# A helical minibinder against the UPF0122 protein GXY10_01410

A leucine closes the target chain, presenting a greasy side chain right beside an acidic glutamate. It lies at one end of a largely helical surface on GXY10_01410, a UPF0122 protein from Bacillota. The binder under study is a 65-residue miniprotein built around two helices.

Target sequence: MNKLDKLEISLLNDYYGSLLTVYQADLIRLYYDDDLSLSEIADIKNITRQAALDVINRGTLKLKEFESKLHLAVKSQSIRKEIQVLMASCDIETSKKLENILRIVDEL

Starting binder: MRRRRPSPSTILLLKRALLDRILDLLESAAGSGDGSHELSELIIYLEEYRDYIDRKVEELEKEEA

A model of the two together, with the target as the first chain:
């Protein structure tokens, strides 16, 4: 598992994790955000490693399915990038307005 | 009763509301006479994203019915 895969799933969980069960979203966070091993997750949740893996895989598949249909992560990241570029080239008054707007975009 | 997870269409409607708020703020910035070409292009992109969300909400509501 490489760093890019972890960042992608972590990002998808930010956008779509509320559409998963709380349990699925929690295990995905432990694995992909907190970087816990399957053994550590299994111990914490008092389940087998295979059960933890099954929950994570099902949740991850759902996250990818949501993104393939809705594209919220890619579109929101595009907006974020565009605002960041504008902030670097605008006057201070406009940059302050864009900074406030960026906080709202991060809620998307 | 445990809180029920929202439907996909509900999530999109929440994103739409945030997008409207973003557009209002950007349009206010552009309308103050500080409008740049880049700011206007961002507004157009966000309006297109809002239209996209509206289409997806319609599609999802048919599936959720």
């Amino acid at each position: 598992m490489n760093k890019l895969d972890k960042l992608e799933i972590s990002l998808l969980n930010d956008y779509y994790g509320s559409l998963l069960t709380v349990y699925q979203a929690d295990l995905i966070r432990l694995y992909y955000d907190d970087d816990l091993s399957l053994s550590e997750i299994a111990d914490i949740k008092n389940i087998t490693r295979q059960a933890a893996l099954d929950v994570i895989n099902r949740g991850t598949l759902k996250l990818k399915e949501f993104e393939s249909k809705l594209h919220l992560a890619v579109k929101s990241q595009s907006i974020r990038k565009e605002i960041q570029v504008l902030m670097a080239s605008c006057d201070i008054e406009t940059s302050k307005k864009l900074e406030n707007i960026l906080r709202i975009v991060d809620e998307l | 009763m445990r809180r029920r997870r929202p439907s996909p269409s509900t999530i999109l409607l929440l994103k739409r509301a945030l997008l409207d708020r973003i557009l209002d703020l950007l349009e206010s910035a552009a309308g103050s006479g500080d409008g740049s070409h880049e700011l206007s292009e961002l507004i157009i992109y966000l309006e297109e994203y809002r239209d996209y969300i509206d289409r997806k909400v319609e599609e999802l509501e048919k599936e959720e019915a």

All structures here are computed, and the effect of each edit is inferred from those models rather than measured. Each design is made from, and compared with, the best one so far, called the reference. The first reference is the starting binder, which has no reliable placement on the target.

## Design 1: I22L

I22L exchanges one branched hydrocarbon for its isomer in the binder's first helix. With the binder unplaced, I22 has no known partners. The edit seems to diminish predicted affinity and is dropped. The new binder is also unplaced, so no contact explains the loss.

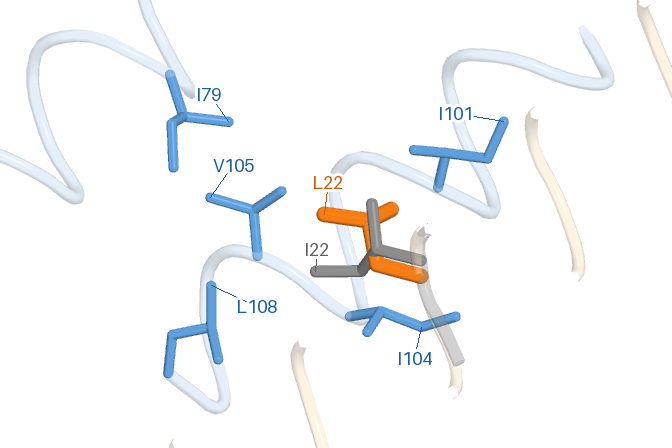
Binder edit I22L with target I79, I101, I104, V105 and L108; in close-ups the old side chain is gray, the new one orange and the target's residues blue. Each close-up shows one of several predicted models, with close polar atoms joined by dashes; some don't hold up in repeat predictions, and the text doesn't count them.

## Design 2: R2H

R2H trades an arginine with no established partner, in the binder's opening loop, for a shorter, mostly uncharged histidine. The predicted outlook for binding is neutral, and the reference stands. H2 forms no lasting contact with the target, which may be why the exchange matters little.

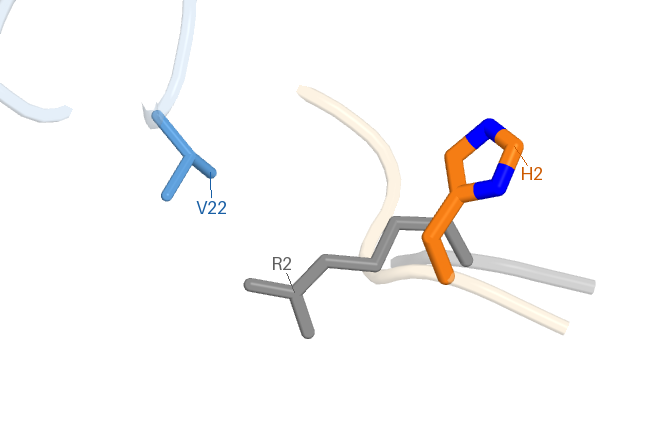
Binder edit R2H with target V22.

## Design 3: K15A, I22F and L26F

K15A removes a positive charge from the binder's first helix, while I22F and L26F add aromatic rings. None of the old residues has a defined contact. The computed fit is likely worse than that of the reference, and the set is discarded. The binder remains unplaced, and the loss cannot be assigned to any one edit.

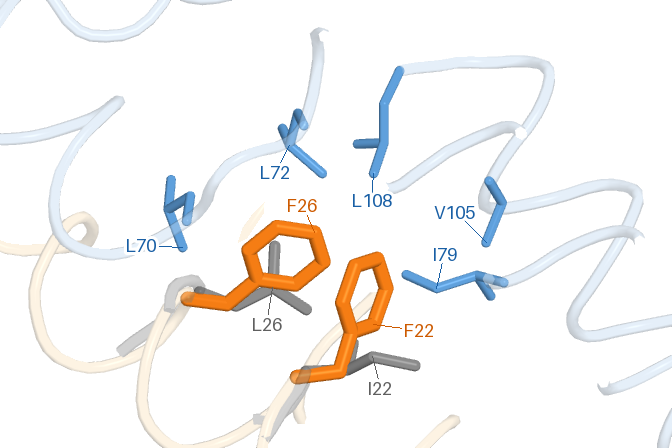
Binder edits I22F and L26F with target L70, L72, I79, V105 and L108, the old binder overlaid on the new pose.

## Design 4: R5V, L18R and E38I

R5V removes a charge from the binder's opening loop, L18R adds one to its first helix, and E38I makes a site on its second helix hydrophobic. The old residues have no known partners. This form is predicted to grip the target about as tightly as the reference and is not kept. Its position stays uncertain, and the edits could be individually harmless or could offset one another.

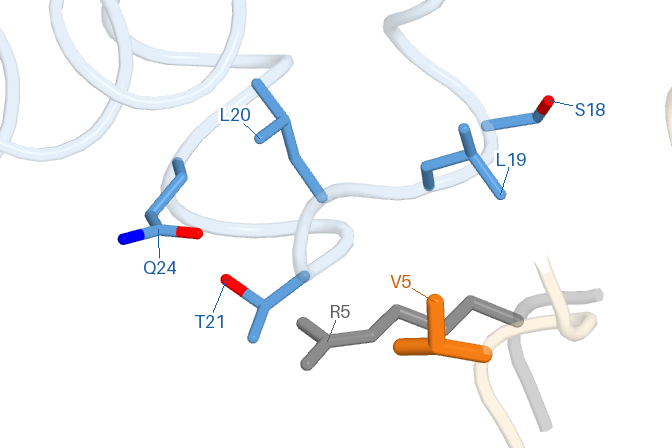
Binder edit R5V with target S18, L19, L20, T21 and Q24.

## Design 5: I11E

I11E puts an acid in the binder's first helix, replacing an isoleucine whose contacts are undefined. With it in place, predicted affinity falls, so I11 stays. No dependable pose emerges. A charge would be costly if this position faced a greasy surface, but this model cannot show that.

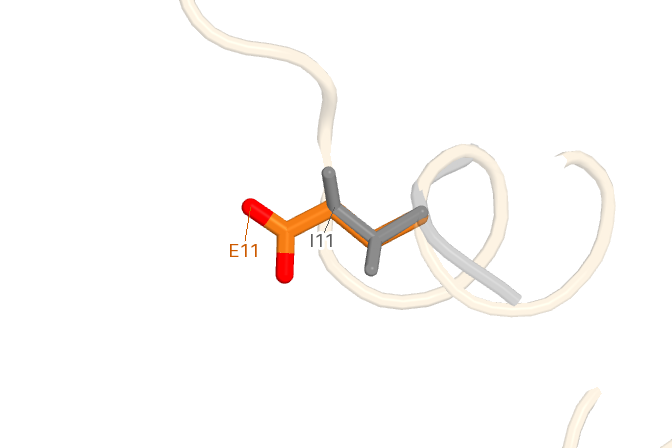
Binder edit I11E, the old binder overlaid on the new pose, with no target residue close enough to draw.

## Design 6: R21V, I22M and Y52I

R21V and I22M alter neighbors in the binder's first helix, and Y52I removes a ring from the second. None of the three has an assigned partner. Binding is predicted to weaken, and the reference is unchanged. Again there is no trustworthy interface from which to read a cause.

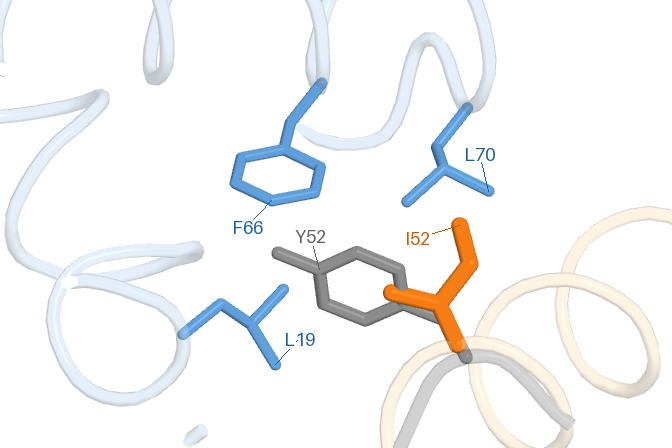
Binder edit Y52I with target L19, F66 and L70, the old binder overlaid on the new pose.

## Design 7: A29R

A29R replaces a small residue without known contacts, late in the binder's first helix, with a long cation. It seems to lower the modelled affinity and is set aside. The binder still finds no settled position, leaving open whether size or charge is responsible.

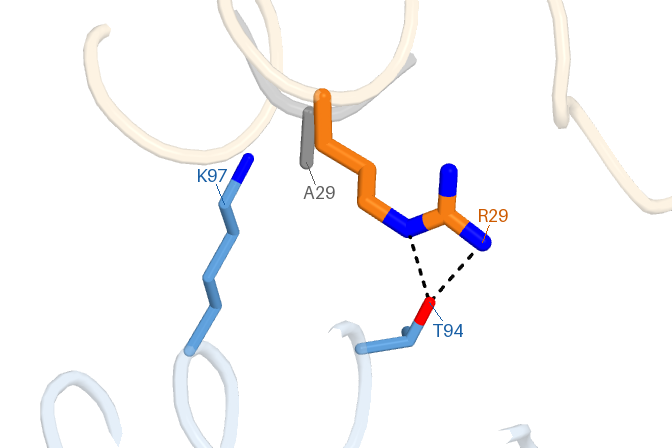
Binder edit A29R with target T94 and K97.

## Design 8: L18I

L18I moves a side-chain branch one carbon closer to the backbone of the binder's first helix. The old leucine has no defined partner. The predicted binding outlook is positive, and this design becomes the reference.

The binder now takes a definite position, with I18 resting against target E107 and the terminal L108. Since leucine and isoleucine are equal in size and similarly hydrophobic, shape is the likely difference: isoleucine may sit better against the end of the target chain.

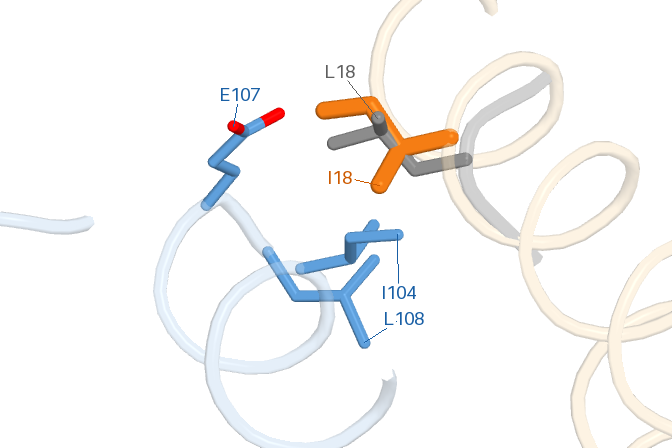
Binder edit L18I with target I104, E107 and L108.

## Design 9: L25W

Binder L25, in the first helix, lies against target I101, and L25W puts the largest side chain there. The computed fit is far worse than that of the reference, and the edit is rejected. The binder loses its defined position altogether. Probably the indole has too little room and keeps the helix from seating.

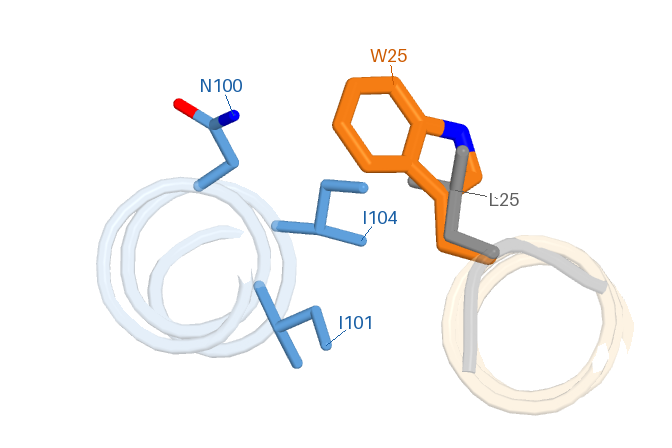
Binder edit L25W with target N100, I101 and I104.

## Design 10: I11F

I11F gives the binder's first helix an aromatic ring where isoleucine touches only target L19. This form is predicted to grip the target far more tightly and becomes the reference.

F11 keeps the contact with target L19 and also reaches target Y15, Y16 and L72. A broad nonpolar ring appears well suited to this cluster of tyrosines and leucines, a reading that also fits the poorer result with glutamate. Elsewhere, binder R3, L12 and Y49 meet target V22, L70 and L72, respectively, while binder L42 leaves target I83.

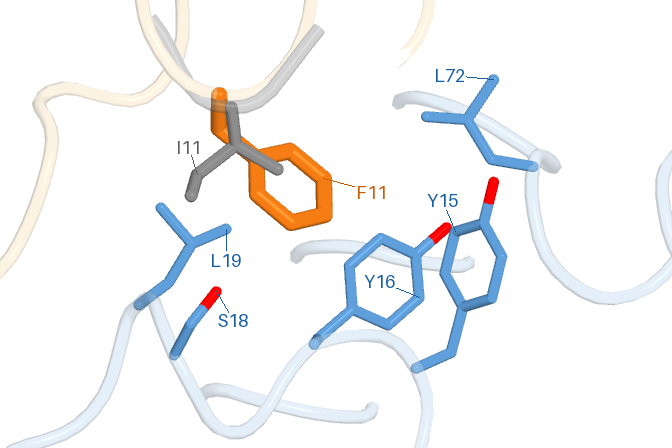
Binder edit I11F with target Y15, Y16, S18, L19 and L72.

## Design 11: K56H

Binder K56, in the second helix, hydrogen-bonds to the backbone of target K69 and leans on target L70. When K56H is introduced, predicted affinity rises, and the edit is carried forward.

H56 retains the contact with target L70 but not the hydrogen bond. Binder K15 now touches target L72, and binder Y45 lies against target K75 and hydrogen-bonds to it. Binder R3, R5 and L12 lose contacts with target V22, L19 and L72, respectively. The gain may come from this resettling, or from removing a positive charge near a target lysine; the contacts at position 56 alone do not explain it.

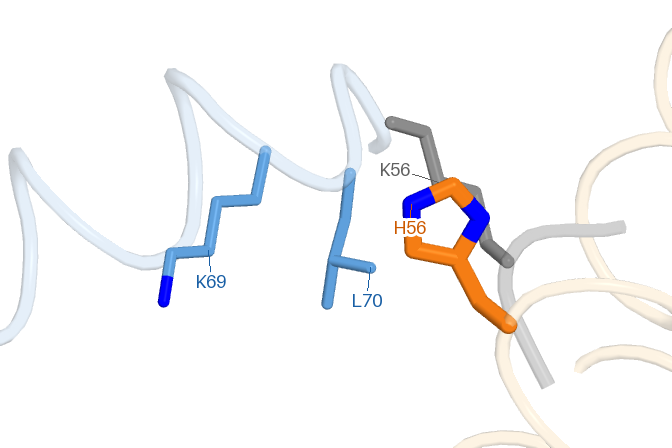
Binder edit K56H with target K69 and L70.

## Design 12: Y52F

Y52F removes the hydroxyl from a tyrosine in the binder's second helix that hydrogen-bonds to the backbone of target K69 and touches target L70 and H71. Predicted binding is essentially unchanged, so the reference keeps Y52.

F52 loses the hydrogen bond but holds both packing contacts, suggesting that the ring does the useful work. Binder Y45 also gives up its hydrogen bond to target K75 and touches target S78.

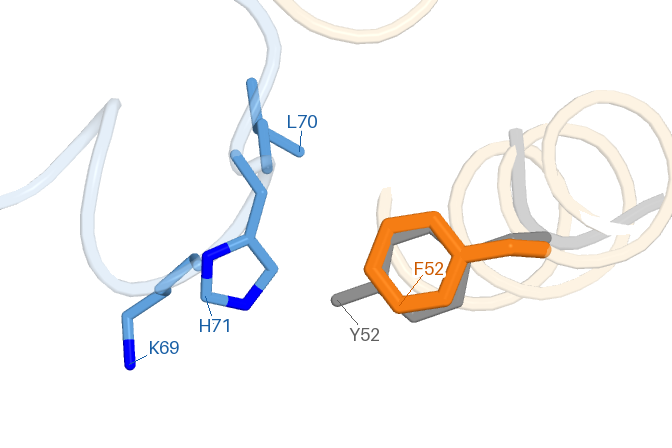
Binder edit Y52F with target K69, L70 and H71.

## Design 13: P8M

Binder P8, at the start of the first helix, only grazes target L19. P8M substitutes a long, flexible side chain. The edit seems to diminish predicted affinity and is not retained.

M8 does reach target L19, F66 and L70, and binder Y49 gains contact with target I79 and a hydrogen bond to target S76. However, binder K15 leaves target L72, binder Y45 leaves target K75, and binder R5 comes near the like charge of target K62. These shifts may outweigh the added packing.

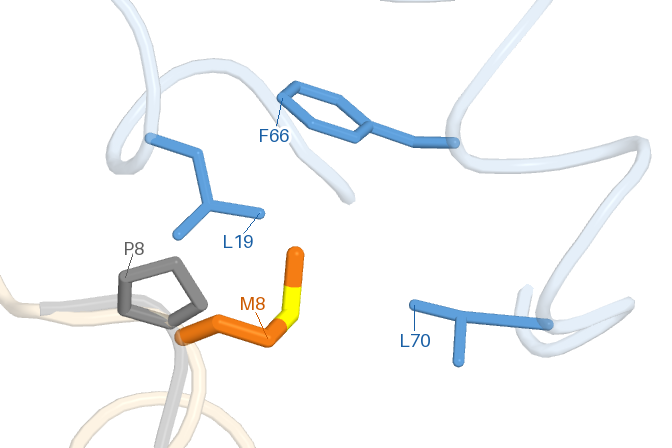
Binder edit P8M with target L19, F66 and L70.

## Design 14: L25G, G35L and Y52F

L25G strips away the binder side chain that lies on target I101. G35L adds one in the loop between the binder's helices, where glycine has no lasting contact. Y52F again removes the hydroxyl bonded to the backbone of target K69, from a ring touching target L70 and H71. The predicted outlook is positive, and all three edits enter the reference.

Binder L35 now nestles against target L86 and C90. Beside it, binder D34 meets target C90 and D91 and hydrogen-bonds to the D91 backbone. G25 only brushes target I101, F52 keeps just target L70, and binder S32 loses a hydrogen bond to target K97. A hydrophobic anchor for the loop is a plausible benefit, as is extra room at position 25. Y52F was neutral alone, but the other two edits are not tested separately, so neither can claim the gain.

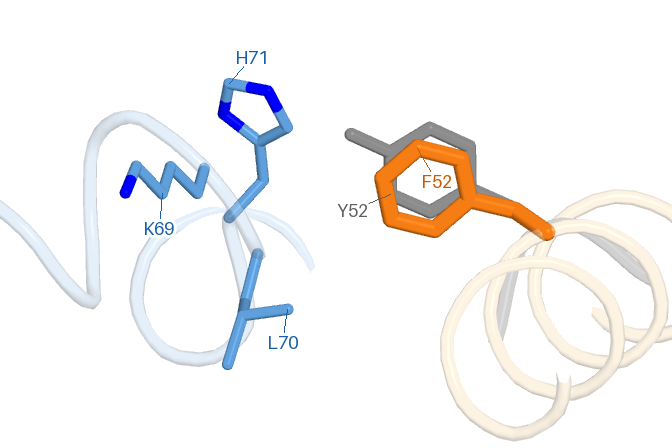
Binder edit Y52F with target K69, L70 and H71.

## Design 15: L19M, L39R and L46Q

Three binder leucines change. L19M alters the one on target L108, in the first helix. In the second helix, L39R charges one that skims target L86 and L98, and L46Q makes polar the one on target I79. The computed fit is far worse than that of the reference, and all three leucines stay.

M19 and Q46 keep their partners, but R39 has no stable contact, and binder D34 comes away from target C90 and D91. Polar groups on a greasy face are likely costly and may also disturb the binder's own core, though the edits cannot be separated.

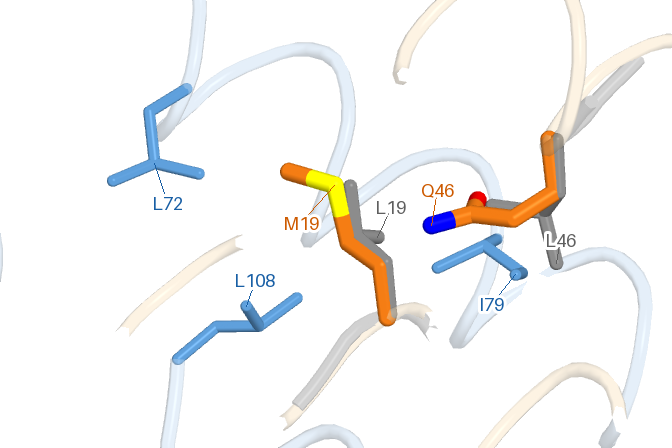
Binder edits L19M and L46Q with target L72, I79 and L108.

## Design 16: P8M

P8M is now made in the reference from design 14, where the proline still only grazes target L19. This form is predicted to grip about as tightly as the reference, and P8 is kept.

M8 again reaches target L19, F66 and L70, while binder D34 loses its hold on target C90 and D91. In both backgrounds, local gains come with losses elsewhere, which may explain why methionine brings no net benefit.

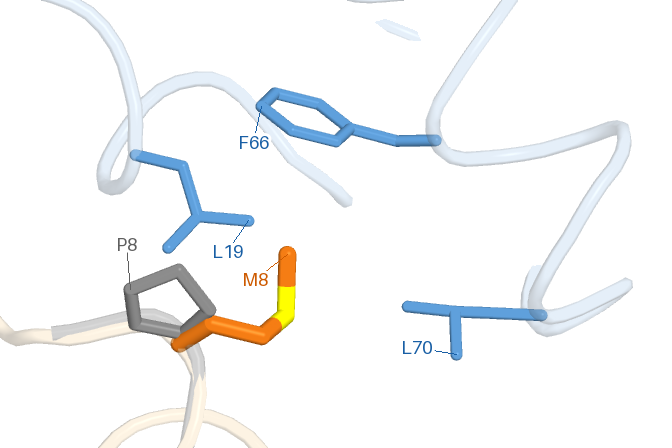
Binder edit P8M with target L19, F66 and L70.

## What the target wants

The best binder is design 14, carrying I11F, L18I, L25G, G35L, Y52F and K56H. It is predicted to bind far better than the starting sequence, with a confidently modelled interface.

Final binder: MRRRRPSPSTFLLLKRAILDRILDGLESAAGSGDLSHELSELIIYLEEYRDFIDRHVEELEKEEA

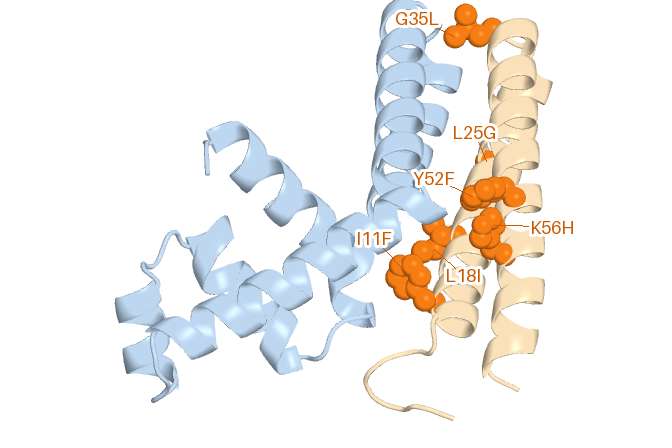
The final complex, with the target pale blue, the binder pale orange and the side chains that differ from the start as orange spheres.

The predictions favor a long hydrophobic face with an aromatic anchor. The clearest single gain is phenylalanine at binder position 11, against target Y16, L19 and L72. Isoleucine is preferred to leucine at binder position 18, beside target E107 and L108. The target's terminal leucine also gathers binder K15, L19 and I22, with K15 hydrogen-bonding to its backbone, while binder R21 forms a salt bridge with target E107.

Nonpolar packing continues from binder I22 and L26 onto target I101, I104 and V105, and from the loop's L35 onto target L86 and C90. On the second helix, binder L42, Y45 and L46 cover target I83, K75 and I79, and Y49 hydrogen-bonds to the backbone of target L70. Tyrosine and phenylalanine serve about equally at binder position 52. Histidine is favored over lysine at 56, although it has no steady contact in the final model.

The predictions argue against tryptophan at binder position 25, an acid at 11, arginine at 29 and leucine at 22, though the last three were judged without a reliable pose. They also disfavor the combined replacement of binder leucines 19, 39 and 46. Methionine at position 8 shows that touching more of the target need not improve predicted binding.